The target is coatomer subunit epsilon from rosids.

Target sequence: MAGIPDHLFNLRNNFYLGSYQAAINNSDLPNLSPDDAVERDCLVYRSYIALGSYQLVINEIDSSAATPLQAVKLLALYLSNPHDKESTISSLKEWLADPAIGNNPILRLIAGIIFTHEEDYNEALKHTNAGGTMELCVFPFVFIFFTSHPCLYFFFIRNF

Starting minibinder sequence: SDEEKRNLLLMVKVNIIVMEYEMSGNLSPEVREEMVAALEFFKARMGPDYQPKVQAYIEMIRQ

The predicted pose of the binder on its target:
């Protein structure tokens, strides 16, 4: 492509094929650029979430982590504590409203997942609409339950 | 109402797959075909007004 190797190619493909343990086991990739290191960590922690290891994600991502990792931590918090999710949803809404970080693609993805789980499909569409020009009022139709897709690796498709 | 909620949910799932495709850059043919298969699955269950948009995403990913 650009003539520069994609150091994350195998990790990314393991993640999207649902080979989450393989993605984790093969994530020791030293000397990555800062952007690649953030992407690697997002894929690794999203793999842990797919395997149900929420507390590990919560404990390992600290307050100094980049915005995409903070968003992944929000998802782990949301899934790990369904009785106390209002604090997590409030933080999510604050972050989405912040113009400095609210357009981050991972944060918008996590918002789509959380608002779908809350059955707030209008909010979920608002943050996943790449066009952004006409929000959810243009697309009025919803189907609530999706049967598992056997080959698709996305844990959120299986869980929603 | 009920059809509305179904299509909104399906459109969220479509949008999530498209976001994953756009964020990732380099994806194997296997991953791209699984994304297409998921989009075909959602398209078949959506109202006809949304099917052309989902078909356009399928064609984008298949390139």
């Amino acid at each position: 492509m650009a003539g520069i190797p994609d150091h994350l190619f195998n990790l990314r493909n393991n993640f999207y094929l649902g080979s989450y343990q393989a993605a984790i086991n093969n994530s020791d990739l030293p000397n990555l650029s800062p952007d690649d290191a953030v992407e690697r960590d997002c894929l690794v922690y999203r793999s842990y979430i797919a395997l149900g290891s929420y507390q590990l994600v919560i404990n390992e991502i600290d307050s100094s982590a980049a915005t995409p990792l903070q968003a992944v931590k929000l998802l782990a918090l949301y899934l790990s504590n369904p009785h106390d999710k209002e604090s997590t949803i409030s933080s999510l809404k604050e972050w989405l409203a912040d113009p400095a970080i609210g357009n981050n693609p991972i944060l918008r993805l996590i918002a789509g997942i959380i608002f779908t789980h809350e059955e707030d499909y209008n909010e979920a569409l608002k943050h996943t609409n790449a066009g952004g020009t006409m929000e959810l009022c243009v697309f009025p139709f919803v189907f609530i339950f999706f049967t598992s897709h056997p080959c698709l690796y996305f844990f959120f498709i299986r869980n929603f | 109402s009920d059809e509305e909620k179904r299509n909104l949910l399906l459109m969220v799932k479509v949008n999530i797959i498209v976001m994953e495709y756009e964020m990732s850059g380099n994806l194997s043919p296997e991953v791209r075909e699984e994304m297409v298969a998921a989009l075909e699955f959602f398209k078949a269950r959506m109202g006809p007004d949304y099917q052309p948009k989902v078909q356009a995403y399928i064609e984008m990913i298949r390139q």

All structures and binding effects here are computed from modelled interfaces, not measured.

Is E3Q/R6L/L9K/S24A predicted to enhance affinity, harm it or leave it alone? In the starting binder, Leu9 rests against target Tyr121 and Ser24 hydrogen-bonds to target Tyr16, while Glu3 and Arg6 have no lasting partner.

It enhances predicted affinity and becomes the incumbent, the design that further replacements build on. Lys9 still lies against Tyr121, plausibly using its hydrocarbon stem. Ala24 meets target Arg12, and Leu6 grazes target Phe141. The binder shifts and lets go of target Ile157 and Phe160, so the contacts offer no simple explanation.

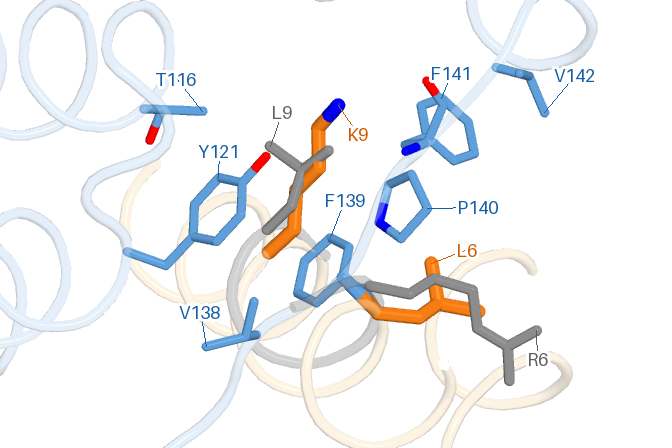
L9K and R6L near target Tyr121 and Phe141, with old side chains gray, new ones orange and target residues blue. Each close-up shows one of several predicted models, with close polar atoms joined by dashes; only those that persist from model to model count as bonds in the text.

Would M11K/N26M make the modelled complex more or less stable? Binder Met11 touches target Leu125, and Asn26, in the loop, contacts target Asp6, Phe9 and Arg12.

Less stable, by prediction. The new residues keep those partners, but Met26 hydrogen-bonds to Asp6 through backbone, having no polar side chain to offer. The binder also moves, and its Asn15 loses a hydrogen bond to target Thr128, which may contribute.

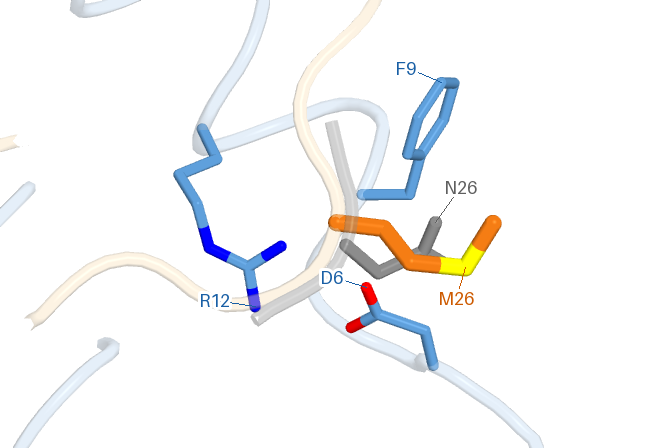
N26M beside target Asp6, Phe9 and Arg12.

True or false: K5Y/V31L would outperform the incumbent? Binder Lys5 skims target Tyr121, and Val31, in the second helix, sits against target Asn13, Tyr16 and Leu17.

False, it is predicted to bind far worse. Tyr5 settles against Tyr121, but Leu31 loses Asn13 as the binder shifts. The longer leucine may fit poorly, though its effect cannot be separated from the tyrosine's.

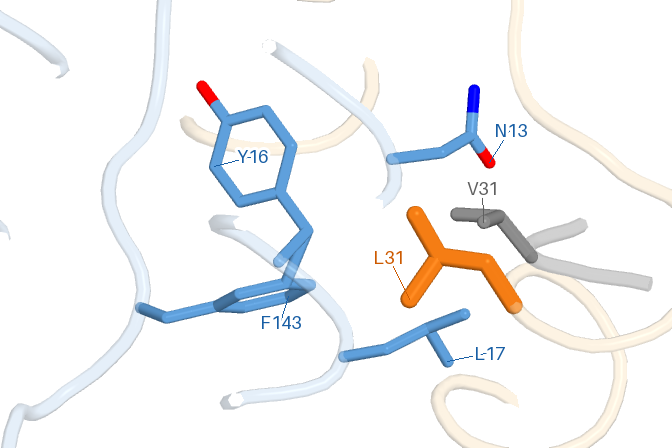
V31L with target Asn13, Tyr16 and Leu17.

How would you classify E4L/L27I/K53Y: enhancing, neutral or detrimental? Binder Leu27 lies against target Arg12 and Tyr16, while Glu4 and Lys53 only brush target Phe139 and Asn129, respectively.

Strongly detrimental to predicted affinity. The variant cannot be placed reliably on the target, so no contact can be blamed.

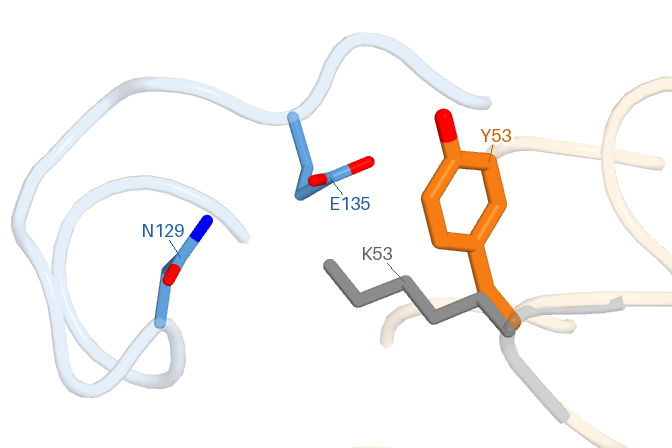
K53Y overlaid on the incumbent's pose, near target Asn129 and Glu135.

If V12I/A24Q/F42W went in, would predicted stability rise or fall? Binder Val12 touches target Ala124 and Leu125, Ala24 touches target Arg12, and Phe42 has no regular partner.

Computed stability falls. Yet Ile12 adds target Tyr121, and Gln24 hydrogen-bonds to target Arg12 and Tyr16, while Trp42 stays unengaged. Extra contacts need not mean a better fit: the larger side chains may be pushing the first helix out of place.

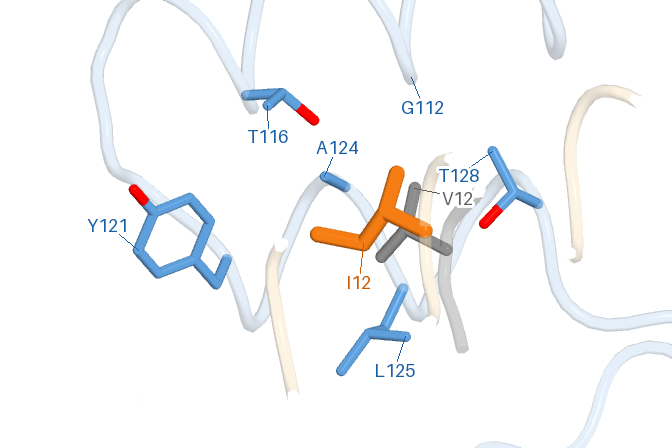
V12I among target Tyr121, Ala124 and Leu125.

True or false: E22R/F42K would beat the incumbent? Neither Glu22 in the binder's first helix nor Phe42 in its second holds a consistent target contact.

True, it is predicted to bind better, and both replacements carry forward. The pose adjusts, with Arg22 just reaching target Gly131 and Lys42 still free. These contacts explain little, though lysine generally suits an exposed site better than phenylalanine does.

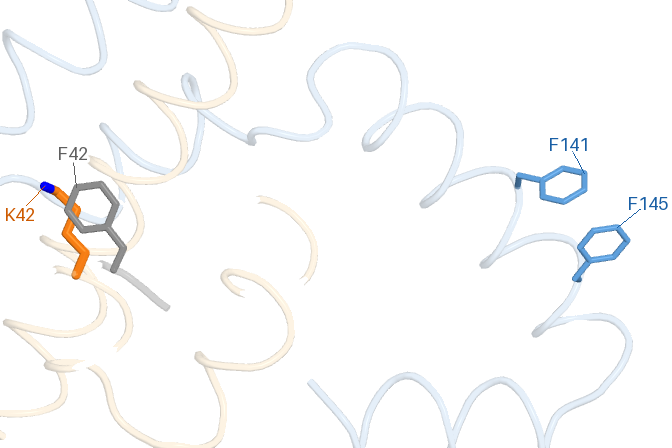
F42K with target Phe141 and Phe145.

Does V12A/L27V/S28M help computed affinity, hurt it or do neither? Binder Val12 meets target Ala124 and Leu125. In the loop, Leu27 meets target Arg12 and Tyr16, and Ser28 hydrogen-bonds to target Asn13.

It helps predicted affinity, giving a new incumbent. Ala12 keeps Leu125 and Val27 keeps Arg12. Met28 retains the backbone hydrogen bond to Asn13 and lies across both it and target Phe9. Binder Lys13, Ile16 and Met23 gain target Thr116, Ile113 and Leu109, respectively. Perhaps alanine lets the helix sit closer while methionine adds nonpolar contact, but neither is tested alone.

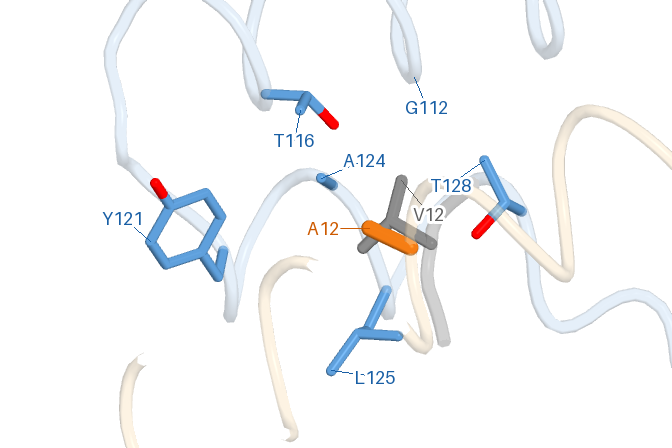
V12A facing target Thr116, Ala124 and Leu125.

Would the modelled complex be more or less stable with M19K/E20M/N26T/E30L? Binder Met19 nestles among target Arg108, Leu109 and Thr128, and Glu20 forms a salt bridge with target Arg46. Asn26 hydrogen-bonds to target Asp6, and Glu30 grazes target Leu17.

Much less stable in the model. Lys19 brings a positive charge close to the positive Arg108, Met20 gives up the salt bridge, and Thr26 loses Asp6. Any of these could outweigh Leu30's fuller contact with Leu17.

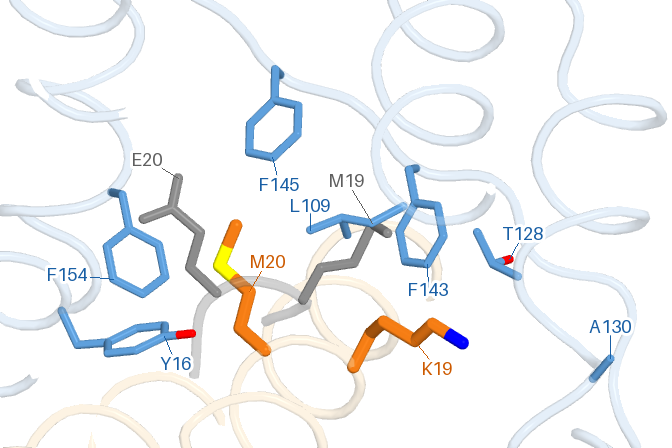
M19K and E20M near target Tyr16, Leu109, Thr128 and Phe154.

True or false: M11I/N15T/R22Y/M23F is predicted to surpass the incumbent? Along the binder's first helix, Met11 touches target Leu125, Asn15 hydrogen-bonds to target Thr128, Arg22 skims target Gly131 and Met134, and Met23 covers target Pro105, Ile106 and Leu109.

False, it is expected to underperform. Ile11, Thr15 and Phe23 keep those partners, but Tyr22 has none. In the shifted pose, binder Lys5 loses its salt bridge to target Glu119 and Ile16 loses Leu109. Stiffer side chains may seat the helix less well.

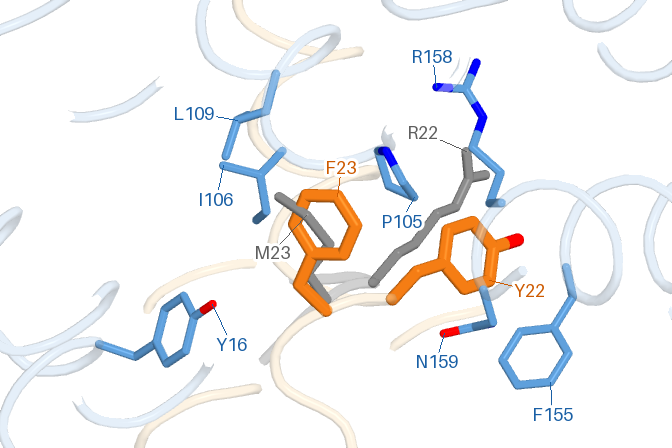
M23F and R22Y with target Pro105, Ile106 and Leu109.

Is K9W/E20K/A24V enhancing, neutral or detrimental? Binder Lys9 leans on target Tyr121, Glu20 pairs with target Arg46, and Ala24 sits by target Arg12 and Tyr16.

Severely detrimental, by prediction, and no dependable binding arrangement emerges. Turning a negative charge positive beside Arg46 is a reasonable suspect, though added bulk at the other sites could matter too.

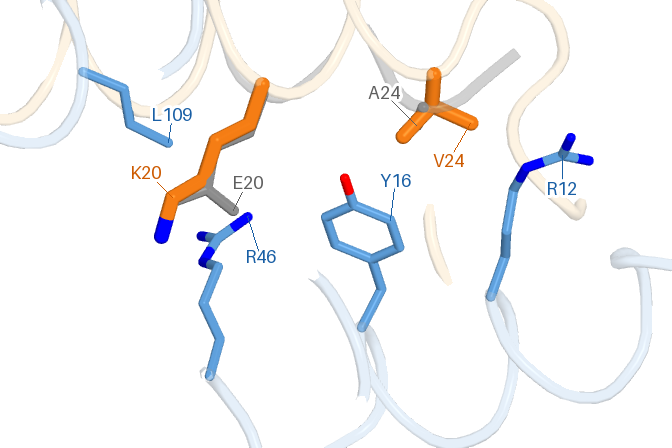
A24V and E20K overlaid on the incumbent's pose, near target Arg12, Tyr16 and Arg46.

Would K9Y/A12W/N15S/E30I stabilize or destabilize the predicted complex? Binder Lys9, Ala12 and Asn15 contact target Tyr121, Leu125 and Thr128, respectively, and Glu30 lightly touches target Leu17.

It greatly destabilizes the modelled complex, leaving the binder's placement uncertain. Tryptophan may simply not fit where alanine sat.

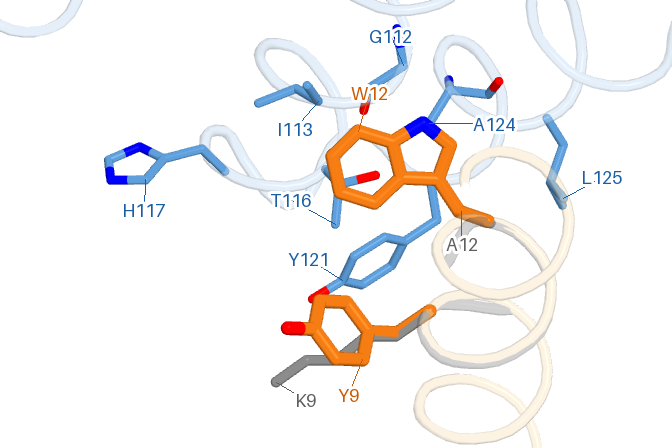
A12W and K9Y overlaid on the incumbent's pose, near target Thr116, Tyr121 and Leu125.

True or false: K5F/A12S/K13R would outdo the incumbent? Binder Lys5 pairs with target Glu119 and touches target Tyr121, Ala12 meets target Leu125, and Lys13 meets target Thr116.

False, predicted binding is far weaker, with no trustworthy structure to inspect. Phenylalanine cannot form the salt bridge, and serine, although small, may be too polar beside Leu125.

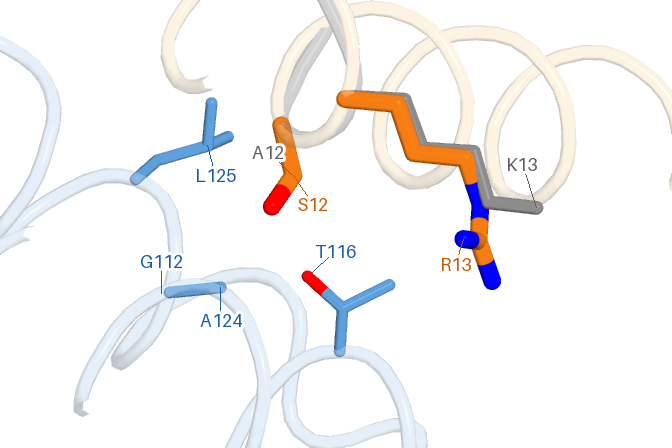
A12S and K13R overlaid on the incumbent's pose, near target Thr116, Ala124 and Leu125.

Does D2A/E33R raise computed affinity, lower it or leave it unchanged? Binder Asp2 and Glu33 make no sustained contact with the target.

Predicted affinity is about unchanged, so the incumbent stays. Ala2 and Arg33 are equally unengaged, which probably explains the tie.

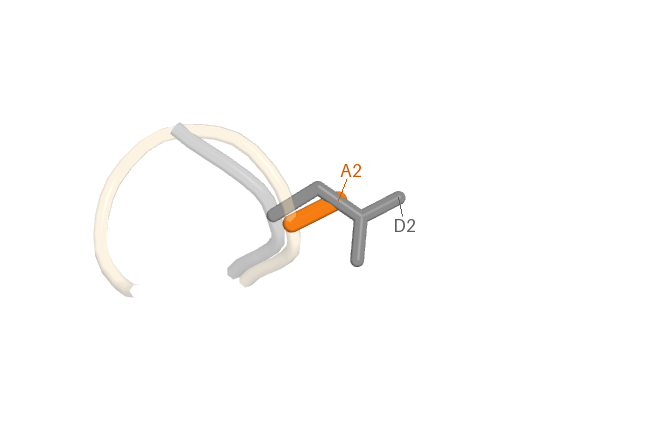
D2A, with no target residue close enough to draw.

With K5D/L8M/M19D/V31F, would the modelled complex gain or lose stability? Binder Lys5 pairs with target Glu119, and Leu8 touches target Tyr121 and Leu125. Met19 lies among target Arg108, Leu109 and Thr128, and Val31 against target Tyr16 and Leu17.

It loses a great deal of computed stability. Met8 and Phe31 reach additional residues as the binder moves, but Asp5 disengages, and Asp19 trades methionine's contacts for a hydrogen bond to the backbone of target Asn129. Aspartate likely has an unsuitable charge for position 5 and too little nonpolar surface for position 19.

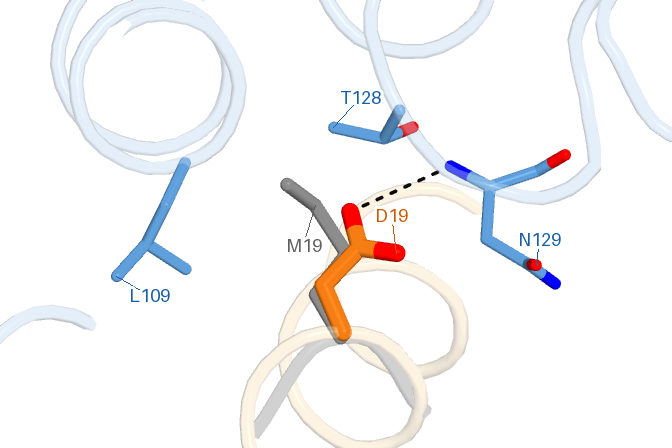
M19D near target Leu109, Thr128 and Asn129, with the old binder overlaid on the new pose.

True or false: K9Y/N15H/I16F/M28S would improve on the incumbent? Binder Lys9 touches target Tyr121, Asn15 bonds to target Thr128, Ile16 fits against target Leu109, Gly112 and Ile113, and Met28 covers target Phe9 and Asn13.

False, it is predicted to fall far short, and its position is unresolved. The shallow space over Gly112 may not accommodate a phenylalanine ring, though the other replacements could share the blame.

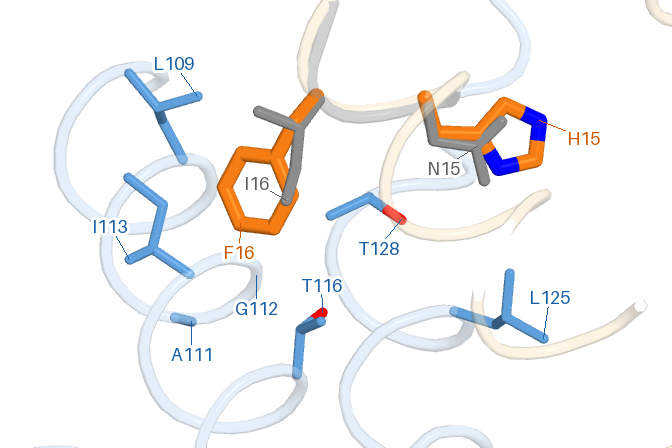
I16F and N15H overlaid on the incumbent's pose, near target Leu109, Gly112, Ile113 and Thr128.

Is L8G/M19N/N26W/K53H helpful, neutral or harmful? Binder Leu8 contacts target Tyr121 and Leu125, and Met19 the patch around target Leu109. Asn26 bonds to target Asp6, and Lys53 brushes target Asn129.

Very harmful to predicted affinity, and the model cannot settle on a complex. Glycine and asparagine remove nonpolar surface, glycine tends to weaken helices, and tryptophan may crowd the loop. All are plausible causes.

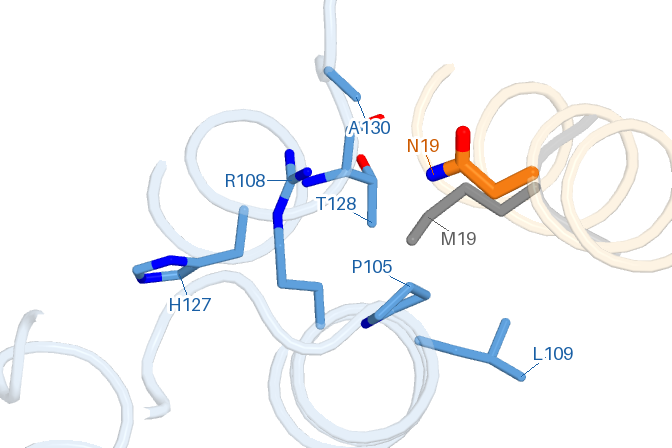
M19N overlaid on the incumbent's pose, near target Arg108, Leu109 and Thr128.

Would K5R/R22K/M28V leave the modelled complex more or less stable? Binder Lys5 engages target Glu119 and Tyr121, Arg22 grazes target Gly131 and Met134, and Met28 rests on target Phe9 and Asn13.

Less stable, according to the prediction. Arg5 and Val28 preserve their contacts, Lys22 loses its faint ones, and binder Lys53 gains a hydrogen bond to target Asn129. The contacts do not clearly account for the decline.

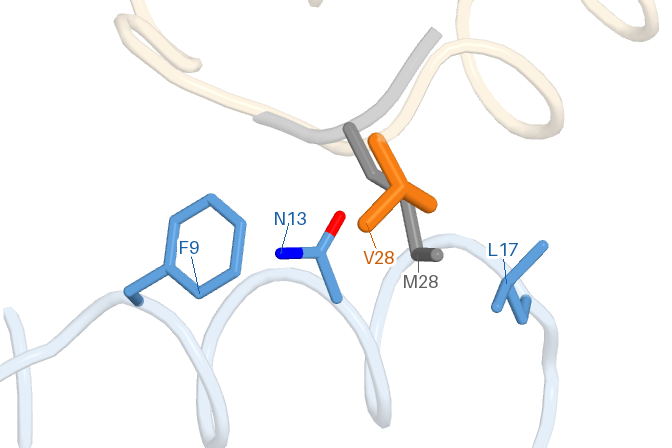
M28V beside target Phe9, Asn13 and Leu17.

True or false: E20D/E34P/K53Q would outperform the incumbent? Binder Glu20 pairs with target Arg46 and touches target Tyr16 and Leu109, while Glu34 and Lys53 skim target Leu17 and Asn129, respectively.

False, the two roughly tie in predicted binding, and the incumbent stays. Asp20 loses Leu109 but keeps Tyr16 and the salt bridge, Pro34 rests on Leu17, and Gln53 is free. Charge may matter more than length at position 20.

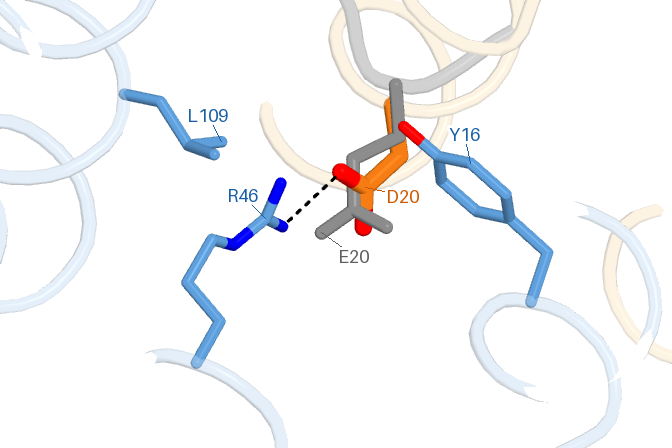
E20D with target Tyr16, Arg46 and Leu109.

The best design overall is therefore E3Q/R6L/L9K/V12A/E22R/S24A/L27V/S28M/F42K. Its interface is modelled with confidence, and it is predicted to bind far better than the starting design.

Final sequence: SDQEKLNLKLMAKVNIIVMEYRMAGNVMPEVREEMVAALEFKKARMGPDYQPKVQAYIEMIRQ

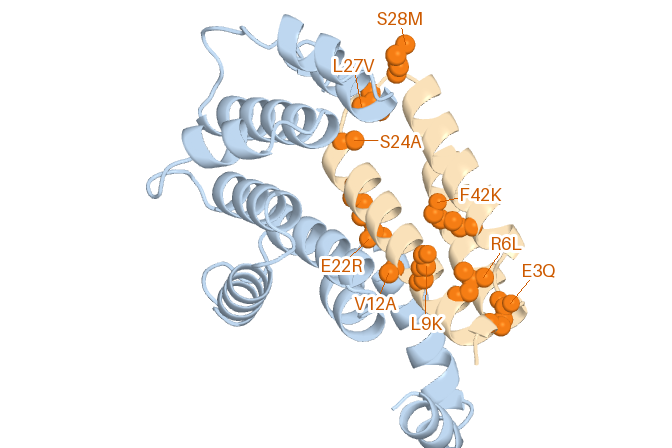
The final complex, with the target pale blue, the binder pale orange and side chains that differ from the start as orange spheres.

The predictions favor a binder whose first helix carries most of the interface, although every variant combines replacements, so single-position preferences are inferences. That helix needs a nonpolar face: Leu8, Met11 and a small Ala12 against target Leu125, then Ile16, Met19 and Met23 around target Leu109. Polar anchors flank it, with a positive residue at 5 for target Glu119, Asn15 for target Thr128 and an acidic residue at 20 for target Arg46. Binder Lys9 and Lys13 lie against target Tyr121 and Thr116.

Toward the loop and beyond, the predictions favor compact Ala24 and Val27 by target Arg12, Asn26 bonded to target Asp6, a long nonpolar Met28 over target Phe9 and Asn13, and Val31 and Met35 against target Tyr16. They disfavor variants with extra bulk at binder positions 12, 16, 24 or 31, a polar residue at 12 or 19, or loss of the matching charge at 5 or 20.